User: The target is a bacterial solute-binding protein family 3/N-terminal domain-containing protein, possibly just one domain: MKRLTGRSATIFAAVLLIAGCDRLPRDSAGALKKIESERQVRVGVAEHEPWVRWEGDRATGLEPELIEQWAQTLGARIVWRRDSVAELVKALHRREIDVLAAGLEETTPYAPEVAASQPYLEAPDREGKKTPRVIAATQGESALLFSLDRFLGQQDEAKLSQRLHELSQPAP

The starting design is a 72-residue minibinder: SFEELENKDFTQEELQEIFKELKKEYKKQKKEGKLTKKQIKMIERFEKAFKKTKNKKNKKDNLARIYLLLNE

This is the structural model for those sequences.
Amino acid sequence: MKRLTGRSATIFAAVLLIAGCDRLPRDSAGALKKIESERQVRVGVAEHEPWVRWEGDRATGLEPELIEQWAQTLGARIVWRRDSVAELVKALHRREIDVLAAGLEETTPYAPEVAASQPYLEAPDREGKKTPRVIAATQGESALLFSLDRFLGQQDEAKLSQRLHELSQPAP
Amino acid sequence: SFEELENKDFTQEELQEIFKELKKEYKKQKKEGKLTKKQIKMIERFEKAFKKTKNKKNKKDNLARIYLLLNE
């Protein structure tokens, strides 16, 4: 291991101190840790076909499918809640949900109020223009956000585009 | 809810200083060839997101993302 110079050691120490006693990437609220220990993740959805469809007591569509796969990597079941985007943003702030899925565009007017994932797919809007799509999480829950980012970054964009197209077709 | 109080310990000035140091480390690793093209694209996206937001929690999240990518 290389010995750090005085300046480099001071900078690394400052980064650790600014993150408190925890490393910078750790949640101050511990949301990811709580999800893993309770084996439960709370997901709010707003209807936006084919991204999200609400079917009585569960969500279907491209984003619920992705979130189910991500939740499986955490060993967690999903507790679904359906509401408007505006109400779900409030629920994120109140820590009543962990994740918000609504086929959000990167340019969503709610961007200042949520922690948006990296864009995981370029897809047409209502006007046919391809726009980057994101899933949102609670602001300041950096480990949770990074877990979601890493999962989404591992997905094959071509396969996601194909799945979105399939979900846009009428049911058999 | 108490975790929001911990996040208020970060000033805009402190967040900016962390960003400057992470940017130095990024440039170093990029010059040394330690980063894939995908990692470079992601780090630069998070740098842009850091600069764009005024929200301190979002700034912190983007710094954490950069930090984690540089320490993979």

Where does it sit?

Model: Mainly against the target's Q139 to G153 stretch and V114 to P119 loop, with further contacts around target I18 and P25. All structures and outcomes here are computed, not measured. Each design is compared with the template, the best one so far.

User: Binder M42, in helix 3, grazes target Q118. Does M to N at position 42 favour binding?

Model: It is predicted to disfavour binding. N42 hydrogen-bonds to target Q118, but the pose shifts, and that bond may not make up for losing a longer, nonpolar side chain.

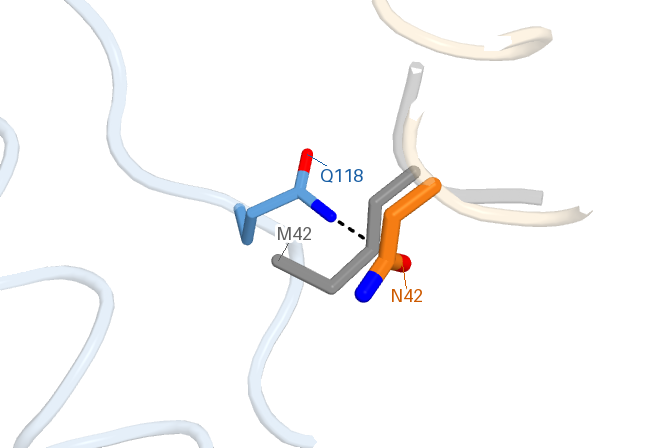
M to N at position 42 beside target Q118, with the old side chain gray, the new one orange and the target blue. Throughout, dashed lines are the polar contacts of just the one model drawn; the discussion ignores those that don't recur across predictions.

User: Binder E3 brushes target S28 and A29, and binder I18 rests on the target's own I18. Where does E to S at position 3 with I to V at position 18 land?

Model: On par with the template in the prediction, so neither is kept. S3 has no lasting contact, while V18 meets target V15 and I18, plausibly preserving similar hydrophobic packing.

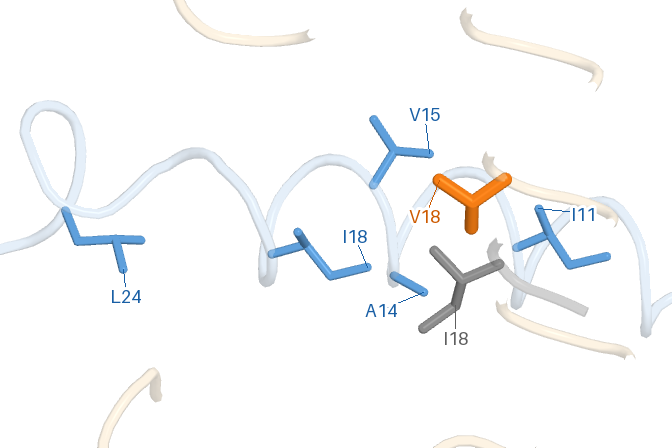
I to V at position 18, near target V15 and I18.

User: Binder K57, in helix 4, lies against target Q139. Is K to I at position 57 favourable?

Model: Favourable, as modelled, and this becomes the template. I57 still leans on target Q139, although binder N58 stops packing there. A branched, uncharged side chain may suit this contact better than flexible lysine.

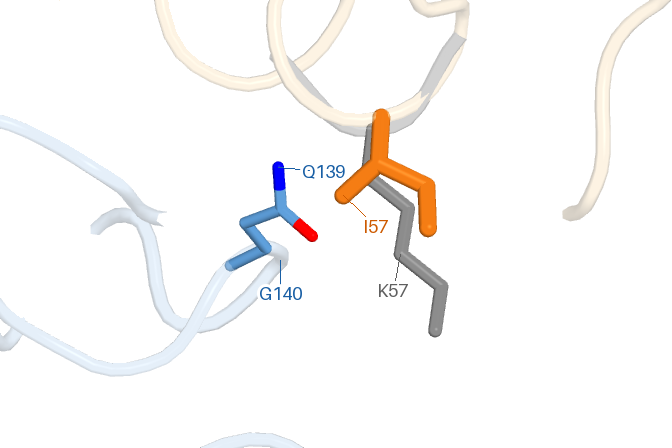
K to I at position 57, beside target Q139 and G140.

User: Binder E4 has no stable target contact. What happens with E to A at position 4?

Model: Predicted binding stays level, and the template stands. A4 finds no partner either, which probably explains it.

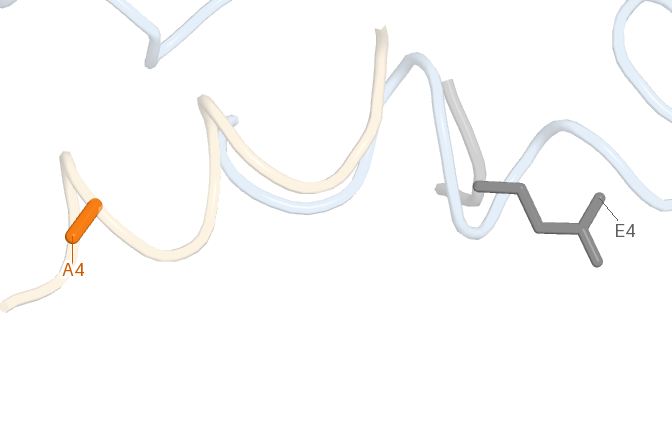
E to A at position 4, with the old binder overlaid on the new pose and no target residue close enough to draw.

User: Binder N71 also lacks a steady partner. Does N to S at position 71 help or hurt?

Model: Neither, by the prediction, so N71 stays. Serine likewise remains unengaged, suggesting that little depends on this side chain.

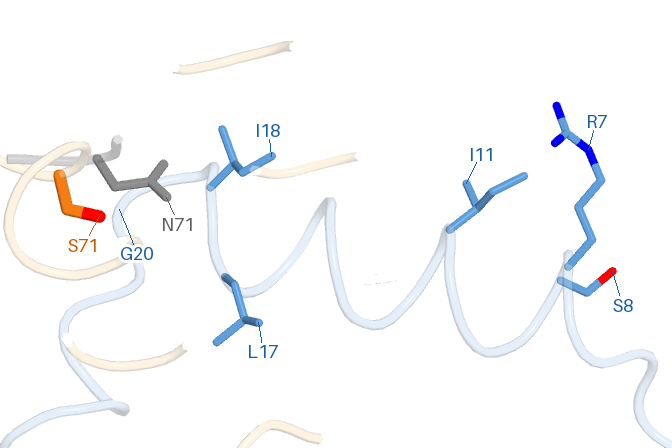
N to S at position 71, with target residues including I11, L17 and I18.

User: Binder R45, in helix 3, packs against target Q118 and P119. Where does R to H at position 45 land?

Model: It is predicted above the template and replaces it. H45 keeps both contacts, and in the shifted pose binder R65 gains packing against target F146. The compact ring may fit this loop better and let helix 4 settle.

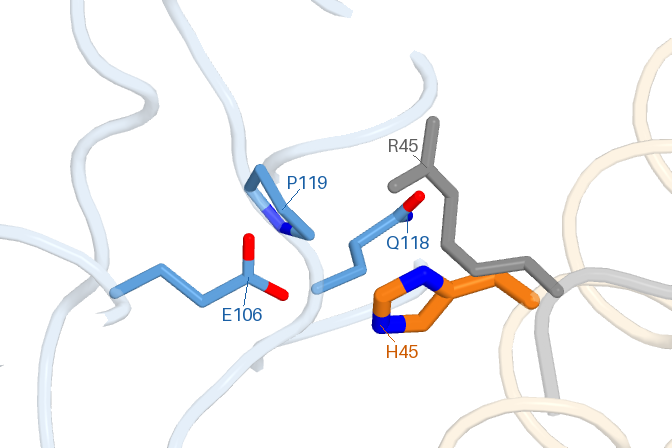
R to H at position 45, with target E106, Q118 and P119.

User: Binder I18 has no consistent target contact in this template. Is I to M at position 18 favourable?

Model: It looks neutral in the prediction and is not kept. M18 gains no steady contact, so its extra reach seems to go unused.

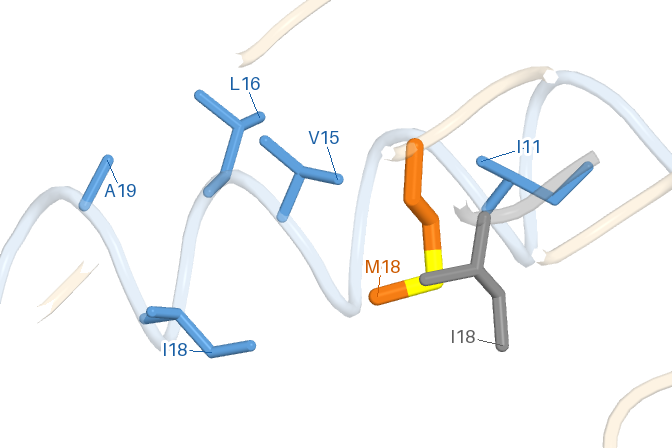
I to M at position 18, with target V15, L16 and I18.

User: Binder E72 forms a salt bridge with target R150. What happens with E to W at position 72?

Model: Binding is expected to deteriorate. W72 lies against target F146 and R150, but that packing apparently cannot replace the charge pair.

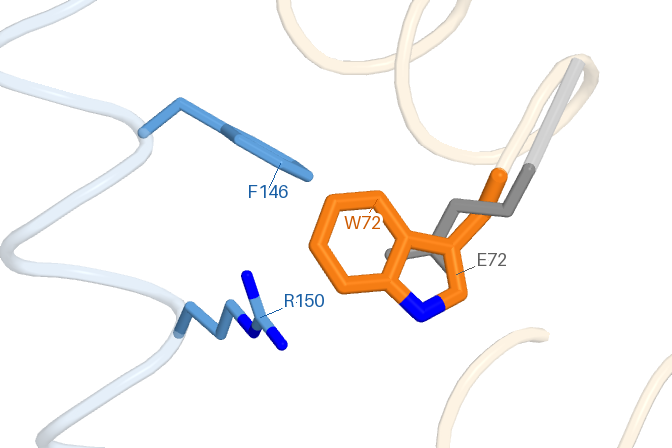
E to W at position 72, beside target F146 and R150.

User: Binder D61, in helix 4, sits against target G140 and hydrogen-bonds to its backbone and to target S142. Does D to T at position 61 favour binding?

Model: It strongly disfavours predicted binding. T61 loses both bonds and only skims target S142, L145 and F146. Binder N58 gains a bond to the target's A111 backbone, but binder M42 and F46 leave target D149, and binder H45 leaves target Q118. The carboxylate probably anchors the wider pose in a way a single hydroxyl cannot.

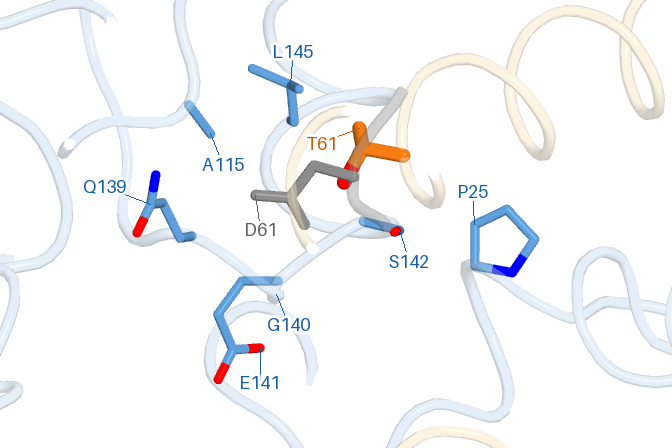
D to T at position 61, with target G140, S142 and L145.

User: Binder K8, in a loop, holds no regular target contact. Where does K to G at position 8 land?

Model: Above the template, as computed, so it is carried forward. G8 only grazes target L24, but binder F2 now meets target S142 and A143, and binder E6 hydrogen-bonds to the target's S142 backbone. Glycine's flexibility may let helix 1 swing into place.

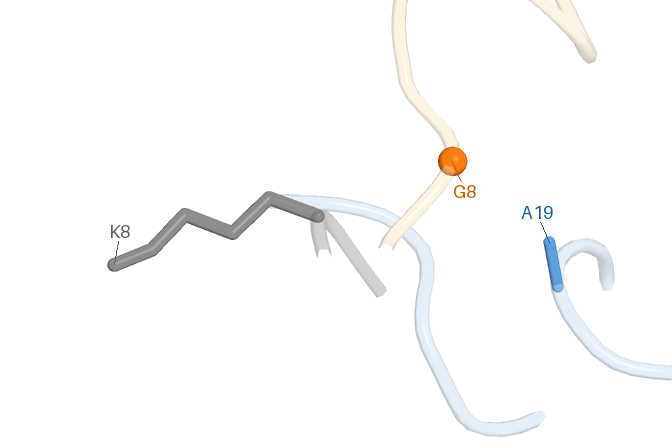
K to G at position 8 near target A19, with the old binder overlaid on the new pose.

User: With binder F2 now resting on target S142 and A143, is F to Y at position 2 favourable?

Model: Unfavourable, by the prediction. Y2 disengages and binder E6 loses target S142, while binder D9 forms salt bridges with target R23 and R26, and binder K60 meets target L24. The added hydroxyl may encourage this different, poorer arrangement.

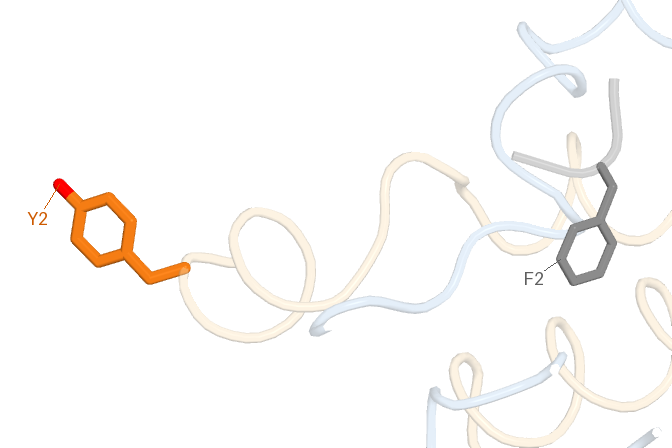
F to Y at position 2, with the old binder overlaid on the new pose and no target residue within drawing range.

User: Binder K38 hydrogen-bonds to the target's G153 backbone, and binder I43 has no stable contact. What happens with K to V at position 38 plus I to G at position 43?

Model: Predicted binding improves, and both enter the template. V38 nestles against target G153, while G43 stays unengaged. Binder M42 gains target F146 and R150 while leaving Q118, and binder F46 also reaches target F146. Helix 3 may sit better, outweighing contacts lost by binder E6, but neither substitution can be credited alone.

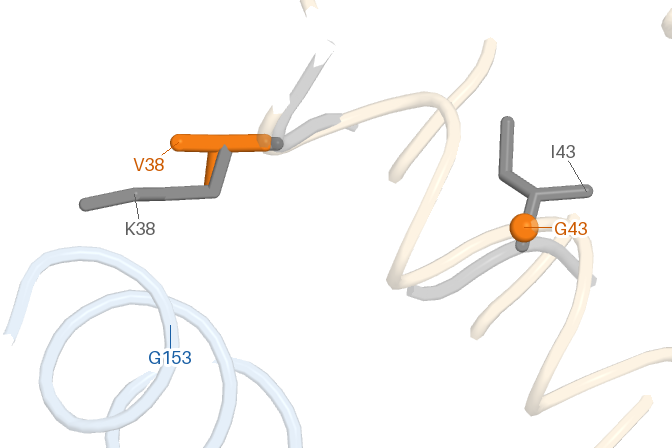
K to V at position 38 and I to G at position 43, with target G153 and the old binder overlaid on the new pose.

User: Binder F2 now touches target P25 and S142. Does F to I at position 2 favour or disfavour binding?

Model: It does neither in the prediction, so F2 stays. I2 makes no lasting contact, binder E6 gains a hydrogen bond to target S142, and binder N58 loses one to the target's V114 backbone. Losing phenylalanine's packing therefore seems insufficient to explain the tyrosine result.

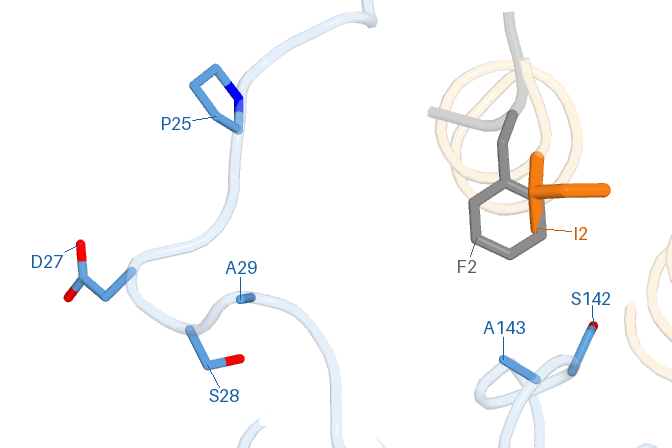
F to I at position 2, with target P25, S142 and A143.

User: Binder R65 lies across target L145, F146 and D149, forming a salt bridge with D149. Where does R to F at position 65 land?

Model: Far below the template in predicted binding. The binder cannot be placed reliably, so no new contacts can be read. Arginine probably matters because it offers both a long packing surface and a positive charge.

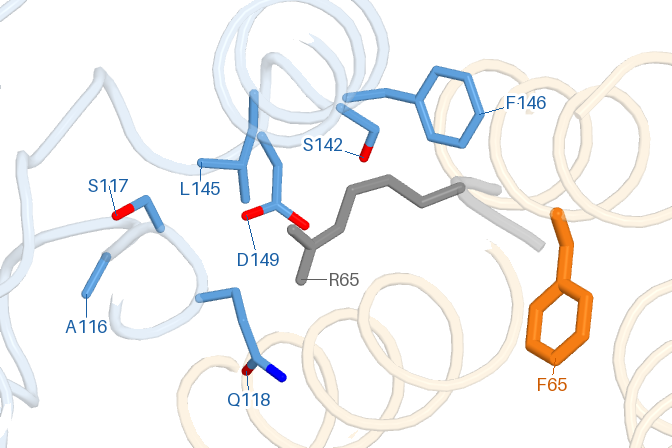
R to F at position 65, with target L145, F146 and D149.

User: Binder E6 hydrogen-bonds to the target's S142 backbone. Is E to Q at position 6 favourable?

Model: It is modelled as neutral and is not adopted. Q6 bonds to target S142 and the G140 backbone, and binder E21 reaches target A13. One polar arrangement seems as good as the other.

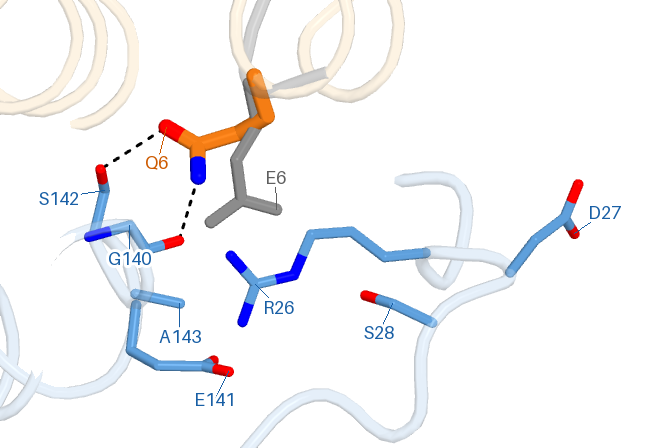
E to Q at position 6, with target G140, E141 and S142.

User: Binder L5 has no persistent target contact. What happens with L to Q at position 5?

Model: Binding is expected to stay level, so L5 remains. Q5 is also unengaged. Binder F10 meets target L24 and binder V38 meets target Q154, perhaps offsetting binder E6's lost bond to the target's S142 backbone.

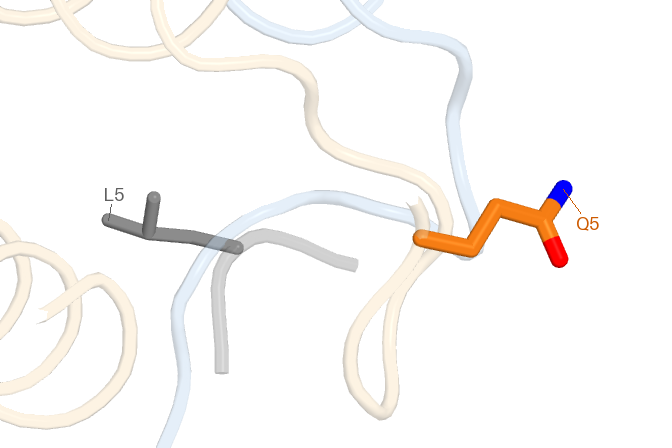
L to Q at position 5, with the old binder overlaid on the new pose and no target residue near enough to show.

User: Which design is best overall?

Model: The one carrying G8, V38, G43, H45 and I57, which has a confidently modelled interface and is predicted to bind far better than the start: SFEELENGDFTQEELQEIFKELKKEYKKQKKEGKLTKVQIKMGEHFEKAFKKTKNKINKKDNLARIYLLLNE

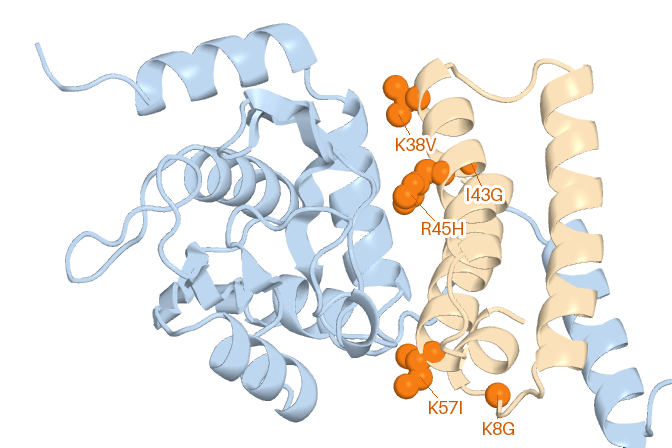
The final complex, with the target pale blue, the binder pale orange and the substituted side chains as orange spheres.

User: What does this target want from a binder?

Model: The predictions favour two charged anchors on helix 4: aspartate at 61, hydrogen-bonding to target G140 and S142, and arginine at 65, pairing with target D149. Glutamate at 72 adds a salt bridge to target R150. Binder M42, F46, L68 and L69 surround target F146 with hydrophobic side chains.

Around that core, they favour isoleucine at 57 against target Q139, histidine at 45 against target Q118 and P119, a flexible glycine at 8, and valine at 38 together with glycine at 43.

They argue against asparagine at 42, tyrosine at 2 and tryptophan at 72, and most strongly against giving up the anchoring chemistry at 61 or 65.